# A nanobody against a DUF4258 domain protein

How do you grip a surface where oily side chains, charged groups and bare backbone lie side by side? Covering a nonpolar group releases water, but covering a polar one takes away partners that must be replaced. That is the problem posed by this site on a DUF4258 domain-containing protein from an Actinomycetota bacterium.

Here is the target: MPPRPLLFTNHALQRMNERGVTPEDVVSAMRRPAGDPRPGSAGNHVVVGYASGGRLLRVVFASDGESVVTVIWVSS

And here is the starting nanobody: EVQLVESGGGLVQAGESLRLSCAASGSTSSISEMGWYRQPPGKQREGVAAIYSGGSTEYAESVKGRFAISKANAKNTVYLQMNSLRPEDTAVYYCKVFVGDVFYWGQGTQVTVSS

Here is the predicted structure of the unmutated complex.
Amino acid sequence: MPPRPLLFTNHALQRMNERGVTPEDVVSAMRRPAGDPRPGSAGNHVVVGYASGGRLLRVVFASDGESVVTVIWVSS
Amino acid sequence: EVQLVESGGGLVQAGESLRLSCAASGSTSSISEMGWYRQPPGKQREGVAAIYSGGSTEYAESVKGRFAISKANAKNTVYLQMNSLRPEDTAVYYCKVFVGDVFYWGQGTQVTVSS
Repeated sequence: MPPRPLLFTNHALQRMNERGVTPEDVVSAMRRPAGDPRPGSAGNHVVVGYASGGRLLRVVFASDGESVVTVIWVSS
Repeated sequence: EVQLVESGGGLVQAGESLRLSCAASGSTSSISEMGWYRQPPGKQREGVAAIYSGGSTEYAESVKGRFAISKANAKNTVYLQMNSLRPEDTAVYYCKVFVGDVFYWGQGTQVTVSS
């Protein structure tokens, strides 16, 4: 199967802009998980990991497993 | 640059068990997530289980207590142990990994659970 890109919904992009989160922060969190991810309701997937600057970022995926639907700084 | 091969699917009766395997090859040293998704007949794909490079795991609520994800790092292989199977677990099961900034998916393996 060909590789599939990490996707961002329009809602995710809006939240990223509002909260100062870059796509690089999301990729960094995916590469460096913090070891306590929480599953989302109804099959959604949550990753908590270290963003580029070392802050913890919560990344919420849609059920398709490829689309980021929102991001939240865990501690600011 | 990562290839994934699933195996272990089949036809079983309700209450029985199956173990799925997914062998990853290629540029596997940077895999940070391995997981299982499934697509039931006529439905959208849904998450089943994930295991992260740090060893933590996560499960869909519908499979908690029945399914267990594990990995053998030396073999670049992730497993899904499926116990107490139900007809609603019938689906094509897909392996997924995150490498660098992209996802790779396997071709899928059919699991059919008859009553």

Residues are numbered sequentially along each chain, without an antibody numbering scheme. All the structures and binding effects we discuss are predictions, and they may be mistaken. At each step we compare a variant with the parent sequence, the best design up to that point.

## CDR3 and the neighbouring loops

We begin with Y104W, which is predicted to weaken binding. The binder's Tyr104, in CDR3, rests against target Pro3. Aromatic rings often stack well on proline, but with tryptophan the complex has no reliable pose. The larger ring may fit poorly here.

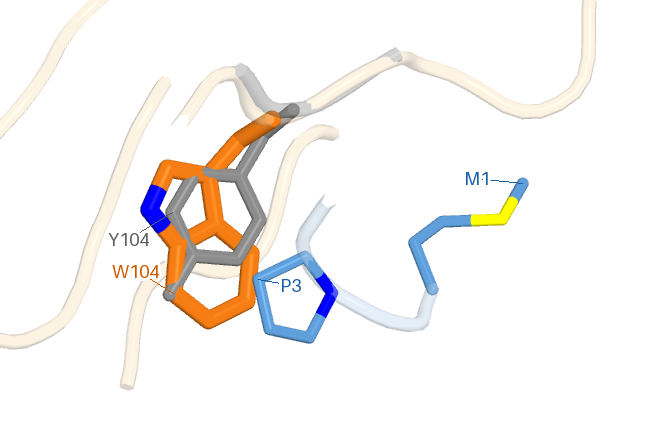
Y104W beside target Met1 and Pro3, with the old side chain gray, the new one orange and target residues blue. Each close-up shows one of several predicted models, with close polar atoms joined by dashes; the description keeps to bonds found in a majority of the models.

Next come Y52F and Y59R in CDR2, with F98L in CDR3. Predicted binding is reduced. In the parent, Tyr52 lies against the target's Pro33, Pro37 and Val47, Tyr59 grazes its Pro39, and Phe98 covers its Met30. The variant's placement is uncertain, and we cannot apportion the blame.

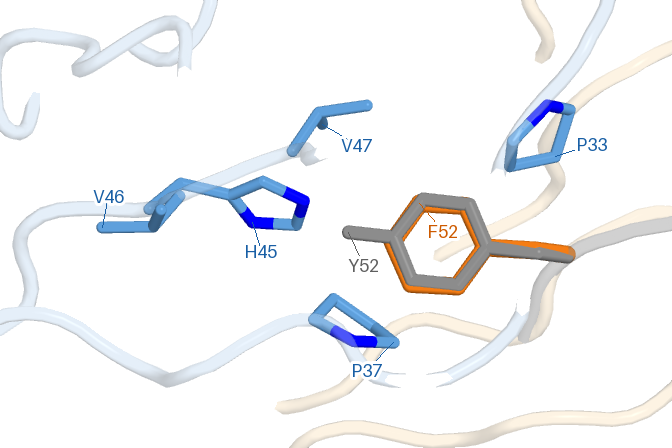
Y52F, overlaid on the parent's pose, with target Pro33, Pro37, His45 and Val47.

S32D, in CDR1, is predicted to be damaging. The binder's Ser32 hydrogen-bonds to the backbone of target Met30 and touches target Arg31. No dependable pose emerges for aspartate. Despite the positive charge nearby, a carboxylate probably cannot replace a small hydroxyl that can donate a hydrogen bond.

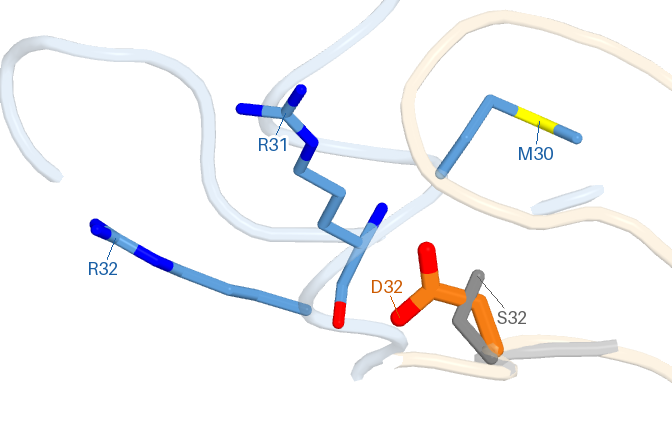
S32D, overlaid on the parent's pose, near target Met30, Arg31 and Arg32.

With F98I, the modelled interface deteriorates. The binder's Phe98 offers target Met30 an aromatic face, a common partner for methionine. Isoleucine is also nonpolar, yet the model cannot settle on a binding mode, which suggests that shape or reach matters.

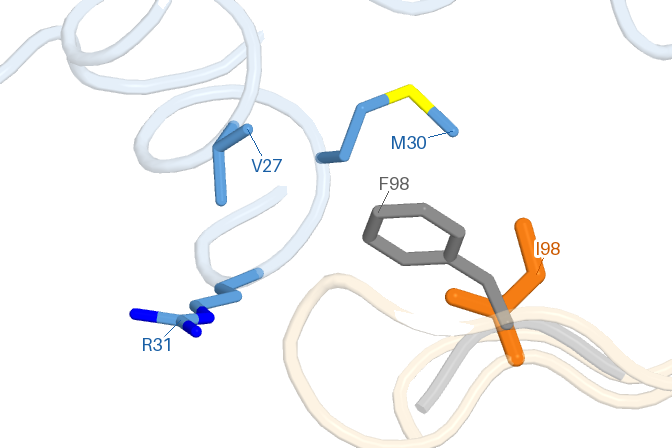
F98I, overlaid on the parent's pose, facing target Val27, Met30 and Arg31.

Combining K96S, F98L and V102G in CDR3 gives a predicted loss. The parent's Lys96 hydrogen-bonds to the backbone of target Gly65, Phe98 meets target Met30, and Val102 leans on target Pro3 and Arg4. Each replacement is smaller, and the pose becomes uncertain. Lost reach is a plausible cause, though no substitution is isolated.

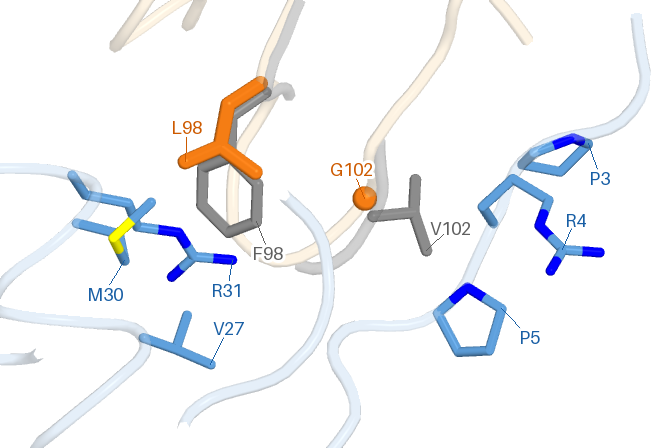
F98L and V102G, overlaid on the parent's pose, with target Pro3, Arg4 and Met30.

F98V is predicted to weaken binding. Valine offers target Met30 even less surface than isoleucine, and again there is no trustworthy pose. A short, branched side chain seems a poor stand-in for the ring.

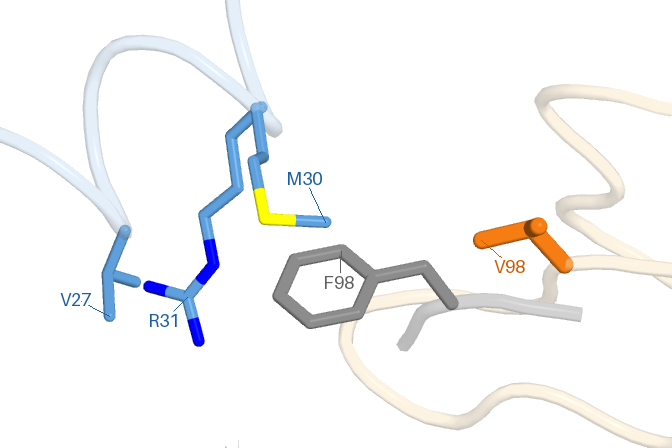
F98V opposite target Val27, Met30 and Arg31.

For D101W, predicted binding is reduced. The binder's Asp101, in CDR3, touches Val27 on a target helix. Tryptophan might seem a natural partner for valine, but the variant has no well-defined placement. Either the added bulk or the lost charge could be responsible.

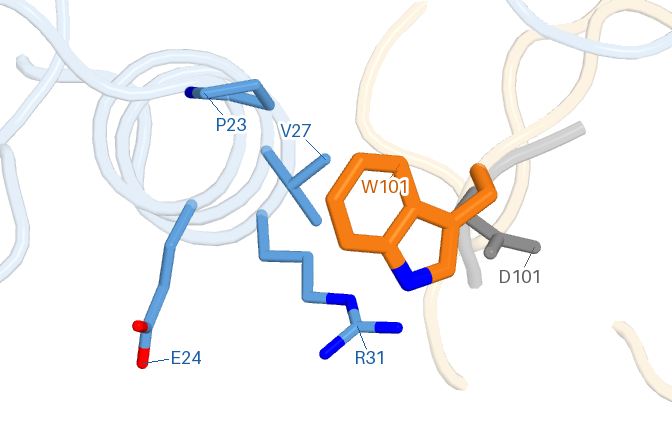
D101W near target Pro23, Glu24, Val27 and Arg31.

F103N brings a predicted loss. The binder's Phe103, also in CDR3, forms a backbone-to-backbone hydrogen bond with target Arg4, while nestling against the target's Leu6, Met30, Phe61 and Glu66. Asparagine yields no reliable pose, presumably because a small amide cannot cover this largely hydrophobic patch.

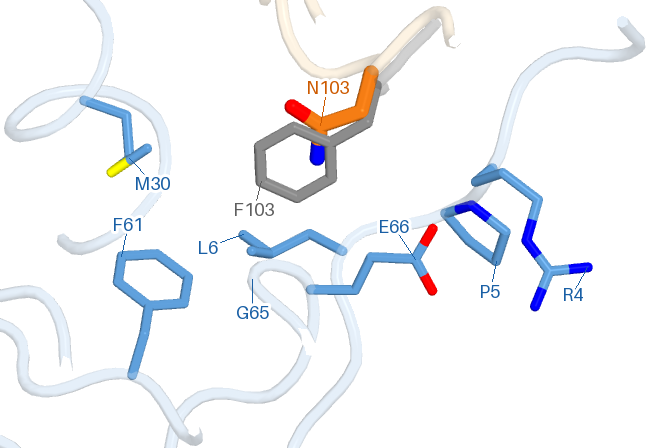
F103N, overlaid on the parent's pose, among target Arg4, Leu6, Met30, Phe61 and Glu66.

F103H is predicted to be damaging too. Histidine keeps a flat ring, but a smaller, polar one, and the pose is again unresolved. Together these variants suggest that target Leu6, Met30 and Phe61 need a large nonpolar partner. The starting design remains the parent sequence.

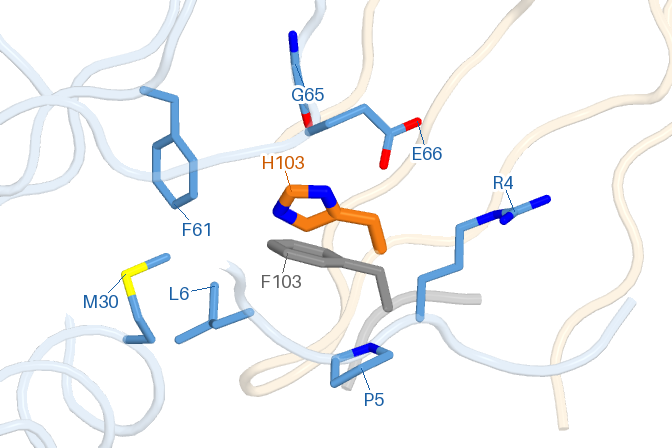
F103H among target Arg4, Leu6, Met30, Phe61 and Glu66.

## Around the target's Pro33 loop

With Y52I, the modelled interface improves. Where tyrosine touches the target's Pro33, Pro37 and Val47, isoleucine keeps the prolines and trades Val47 for Gly35. The binder's Ser32 also gains contact with target Pro33, and its Phe98 with target Leu6. A more compact nonpolar side chain may let the surfaces settle together. Y52I enters the parent sequence.

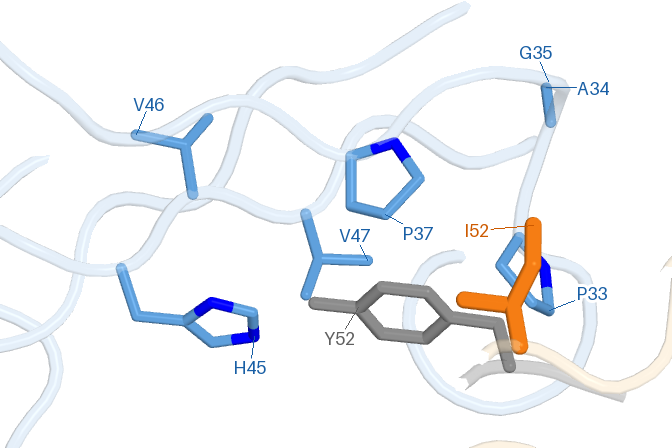
Y52I with target Pro33, Gly35, Pro37 and Val47.

The combination S56D, Y59V and G100L is predicted to weaken binding. In CDR2, Ser56 hydrogen-bonds to the backbone of target Gly35, whereas aspartate only brushes that loop, including the like-charged Asp36. Val59 loses tyrosine's faint contact with target Pro39. In CDR3, the backbone bond from Gly100 to target Arg31 disappears, and leucine merely skims target Val27 and Arg31. The binder's Trp105 gains a bond to target Glu66, but the lost bonds may outweigh it.

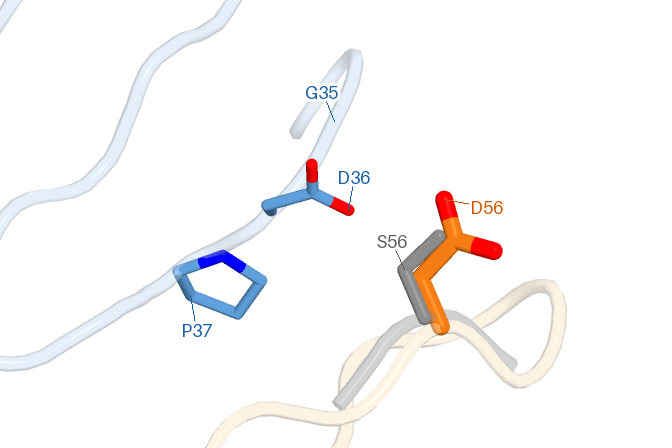
S56D beside target Gly35, Asp36 and Pro37.

E33I, in CDR1, is a predicted gain. Glutamate hydrogen-bonds to target His45, while isoleucine instead sits against the target's Met30, Pro33 and Val47. The binder's framework residues Trp36 and Tyr37 gain hydrogen bonds to target Asn44, although its Glu58 lets go of target Arg38 and its Phe98 of target Leu6. These nonpolar surroundings probably suit a hydrocarbon better than a charge, even at the price of the His45 bond. We carry E33I forward.

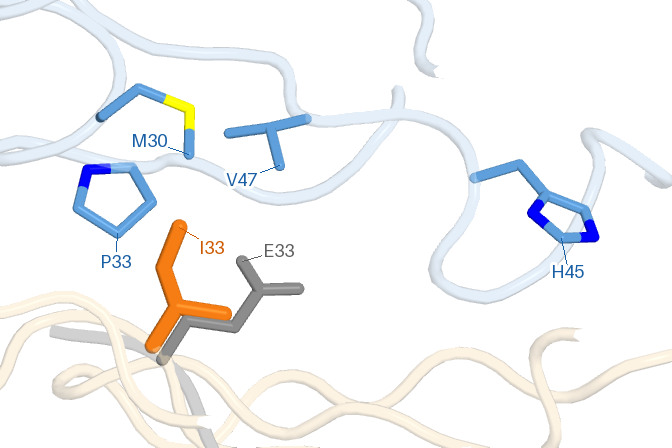
E33I with target Met30, Pro33, His45 and Val47.

I52V leaves predicted binding essentially unchanged. The parent's Ile52 now touches target Pro33 and Ala34, and valine keeps only Pro33. The binder's Ile33 loses its own Pro33 contact, but Ser56 and Glu58 gain hydrogen bonds to the target backbone at Gly35 and Gly40, respectively. These shifts may roughly cancel. The parent keeps isoleucine.

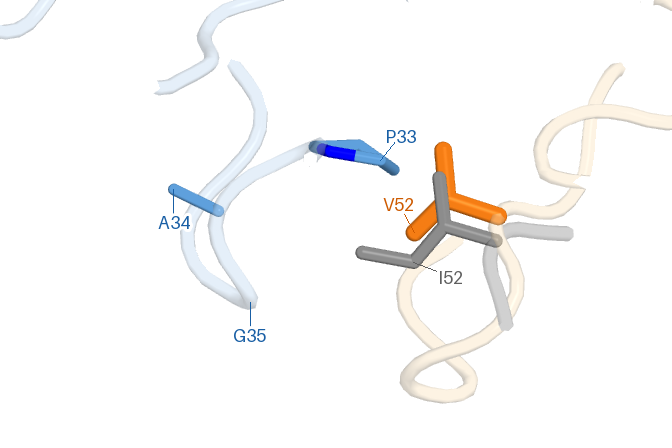
I52V against target Pro33, Ala34 and Gly35.

Now take S32W, S56H and E58K together: the predicted loss is large. The parent's Ser32 bonds to the backbone of target Met30, Ser56 grazes target Gly35, and Glu58 touches target Gly43 while lying near the like-charged Asp36. Lysine could in principle relieve that repulsion, but the variant has no credible pose. Crowding by tryptophan is one possibility among several.

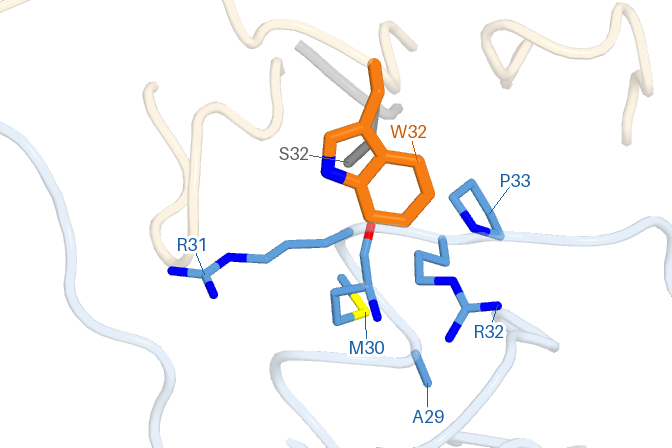
S32W, overlaid on the parent's pose, near target Met30, Arg31 and Pro33.

With I33E, E58L and V102K, the modelled interface deteriorates sharply. These substitutions put a charge back beside the target's Met30, Pro33 and Val47, remove one near its Asp36, and replace the valine against its Pro3 and Arg4. No reliable pose remains. Undoing E33I probably contributes, though the other substitutions may too.

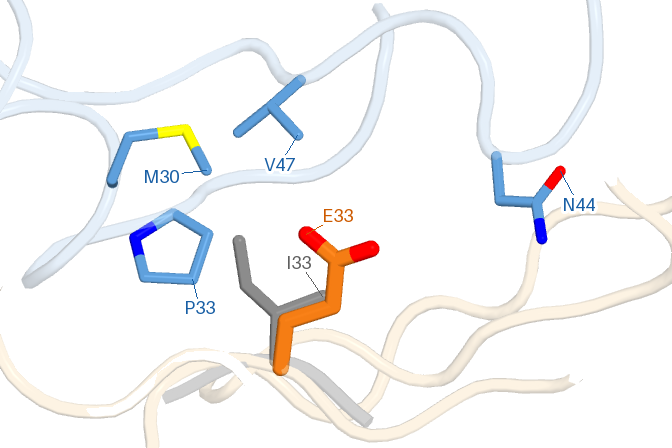
I33E, overlaid on the parent's pose, with target Met30, Pro33, Asn44 and Val47.

S32E, S56Q and V102Y together are predicted to weaken binding greatly. The binder's Glu32 still touches target Arg31 and Pro33, but lacks serine's bond to the Met30 backbone. Gln56 gains a bond to the backbone of target Asp36, Tyr102 extends valine's contacts to target Pro5, and Asp101 forms a salt bridge with target Arg31. Meanwhile, the framework's bonds to target Asn44 vanish. Attractive new contacts, it seems, need not compensate for disturbing existing ones.

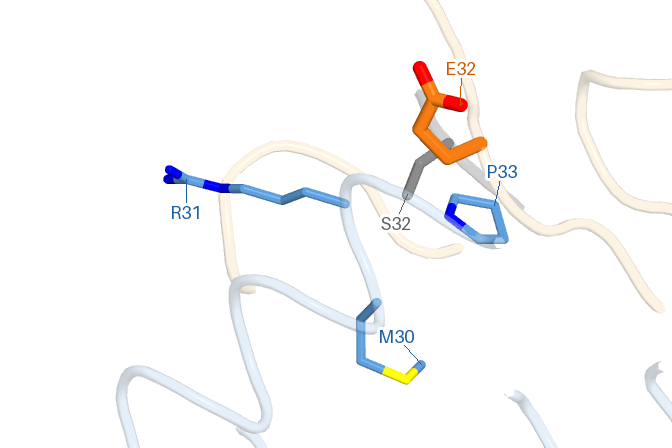
S32E beside target Met30, Arg31 and Pro33.

## CDR3 along the target's helix and N-terminus

F98S is predicted to be severely damaging. Serine scarcely reaches target Met30, the binder's Ile33 loses Met30 as well, and the framework bonds to target Asn44 break. New contacts appear, including a backbone bond from the binder's Asp101 to target Leu6, so the interface seems to shift. As with isoleucine and valine, we infer that the ring is needed to fill this space.

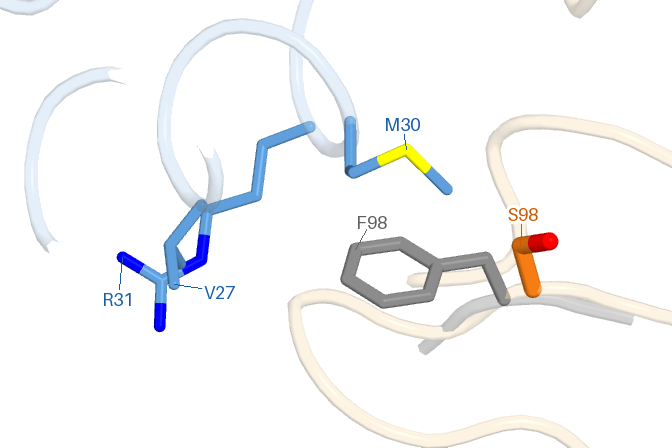
F98S facing target Val27, Met30 and Arg31.

D101E is predicted to be tolerated, with no clear gain. Glutamate touches target Val27 just as aspartate does. The binder's Phe98 regains target Leu6, while its Ala50 loses target Asn44. The position apparently accepts a slightly longer acid more readily than tryptophan. The parent retains aspartate.

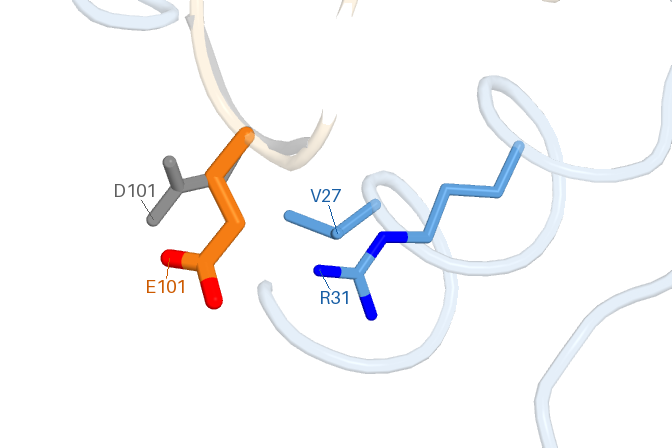
D101E near target Val27 and Arg31.

With Y59H, V99S and V102K, predicted binding is improved. The binder's His59 gives up tyrosine's slight contact with target Gly43, and position 99 has no lasting target contact before or after. Lys102 keeps target Pro3 but not Arg4. The binder also loses the Trp36 bond to target Asn44 and the Glu58 contact with target Gly43. The contacts do not explain this gain, and V102K also appears in an earlier, much poorer variant, so no single substitution earns the credit. All three are kept.

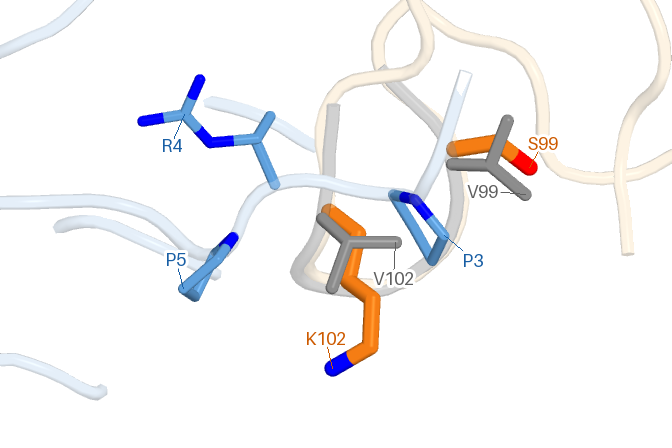
V102K and V99S, shown with target Pro3, Arg4 and Pro5.

## The whole interface

The best design overall carries E33I, Y52I, Y59H, V99S and V102K. Its predicted binding is far better than that of the start, and its interface is modelled with confidence.

Its sequence is: EVQLVESGGGLVQAGESLRLSCAASGSTSSISIMGWYRQPPGKQREGVAAIISGGSTEHAESVKGRFAISKANAKNTVYLQMNSLRPEDTAVYYCKVFSGDKFYWGQGTQVTVSS

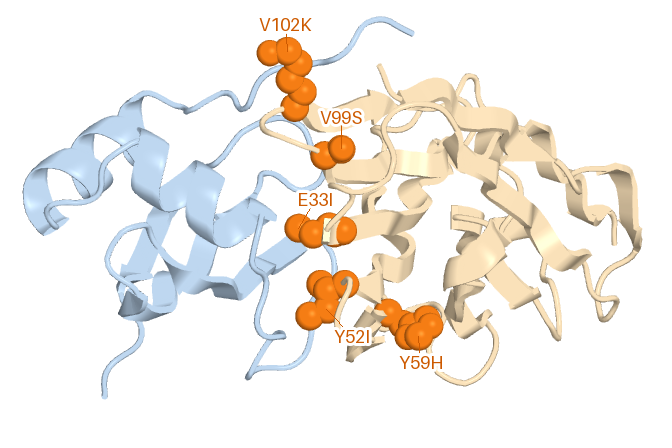
The final complex, with the target pale blue, the binder pale orange and side chains that differ from the start as orange spheres.

So what does this target want? Above all, the predictions favor nonpolar cover around its Met30. On the binder, that means phenylalanine at 98 and 103, against target Leu6 and Met30, with Phe103 also reaching Phe61. It means isoleucine at 33, against target Met30 and Val47, and a compact branched residue, isoleucine or valine, at 52 against target Pro33.

Around that core, the favored design bonds to the target's backbone: Ser32 to Met30, Lys96 to Gly65, Phe103 to Arg4, and framework Arg45 to Asp64. Arg45 also forms a salt bridge with target Glu66, though neither it nor Lys96 is tested alone. At the binder's edge, either acid serves at 101, and tyrosine is preferred to tryptophan at 104.

The predictions argue against smaller or polar replacements for either phenylalanine, glutamate at 33 and tryptophan at 101. At 32, they favor keeping the small serine and avoiding an acid, however inviting the target's nearby Arg31 may look.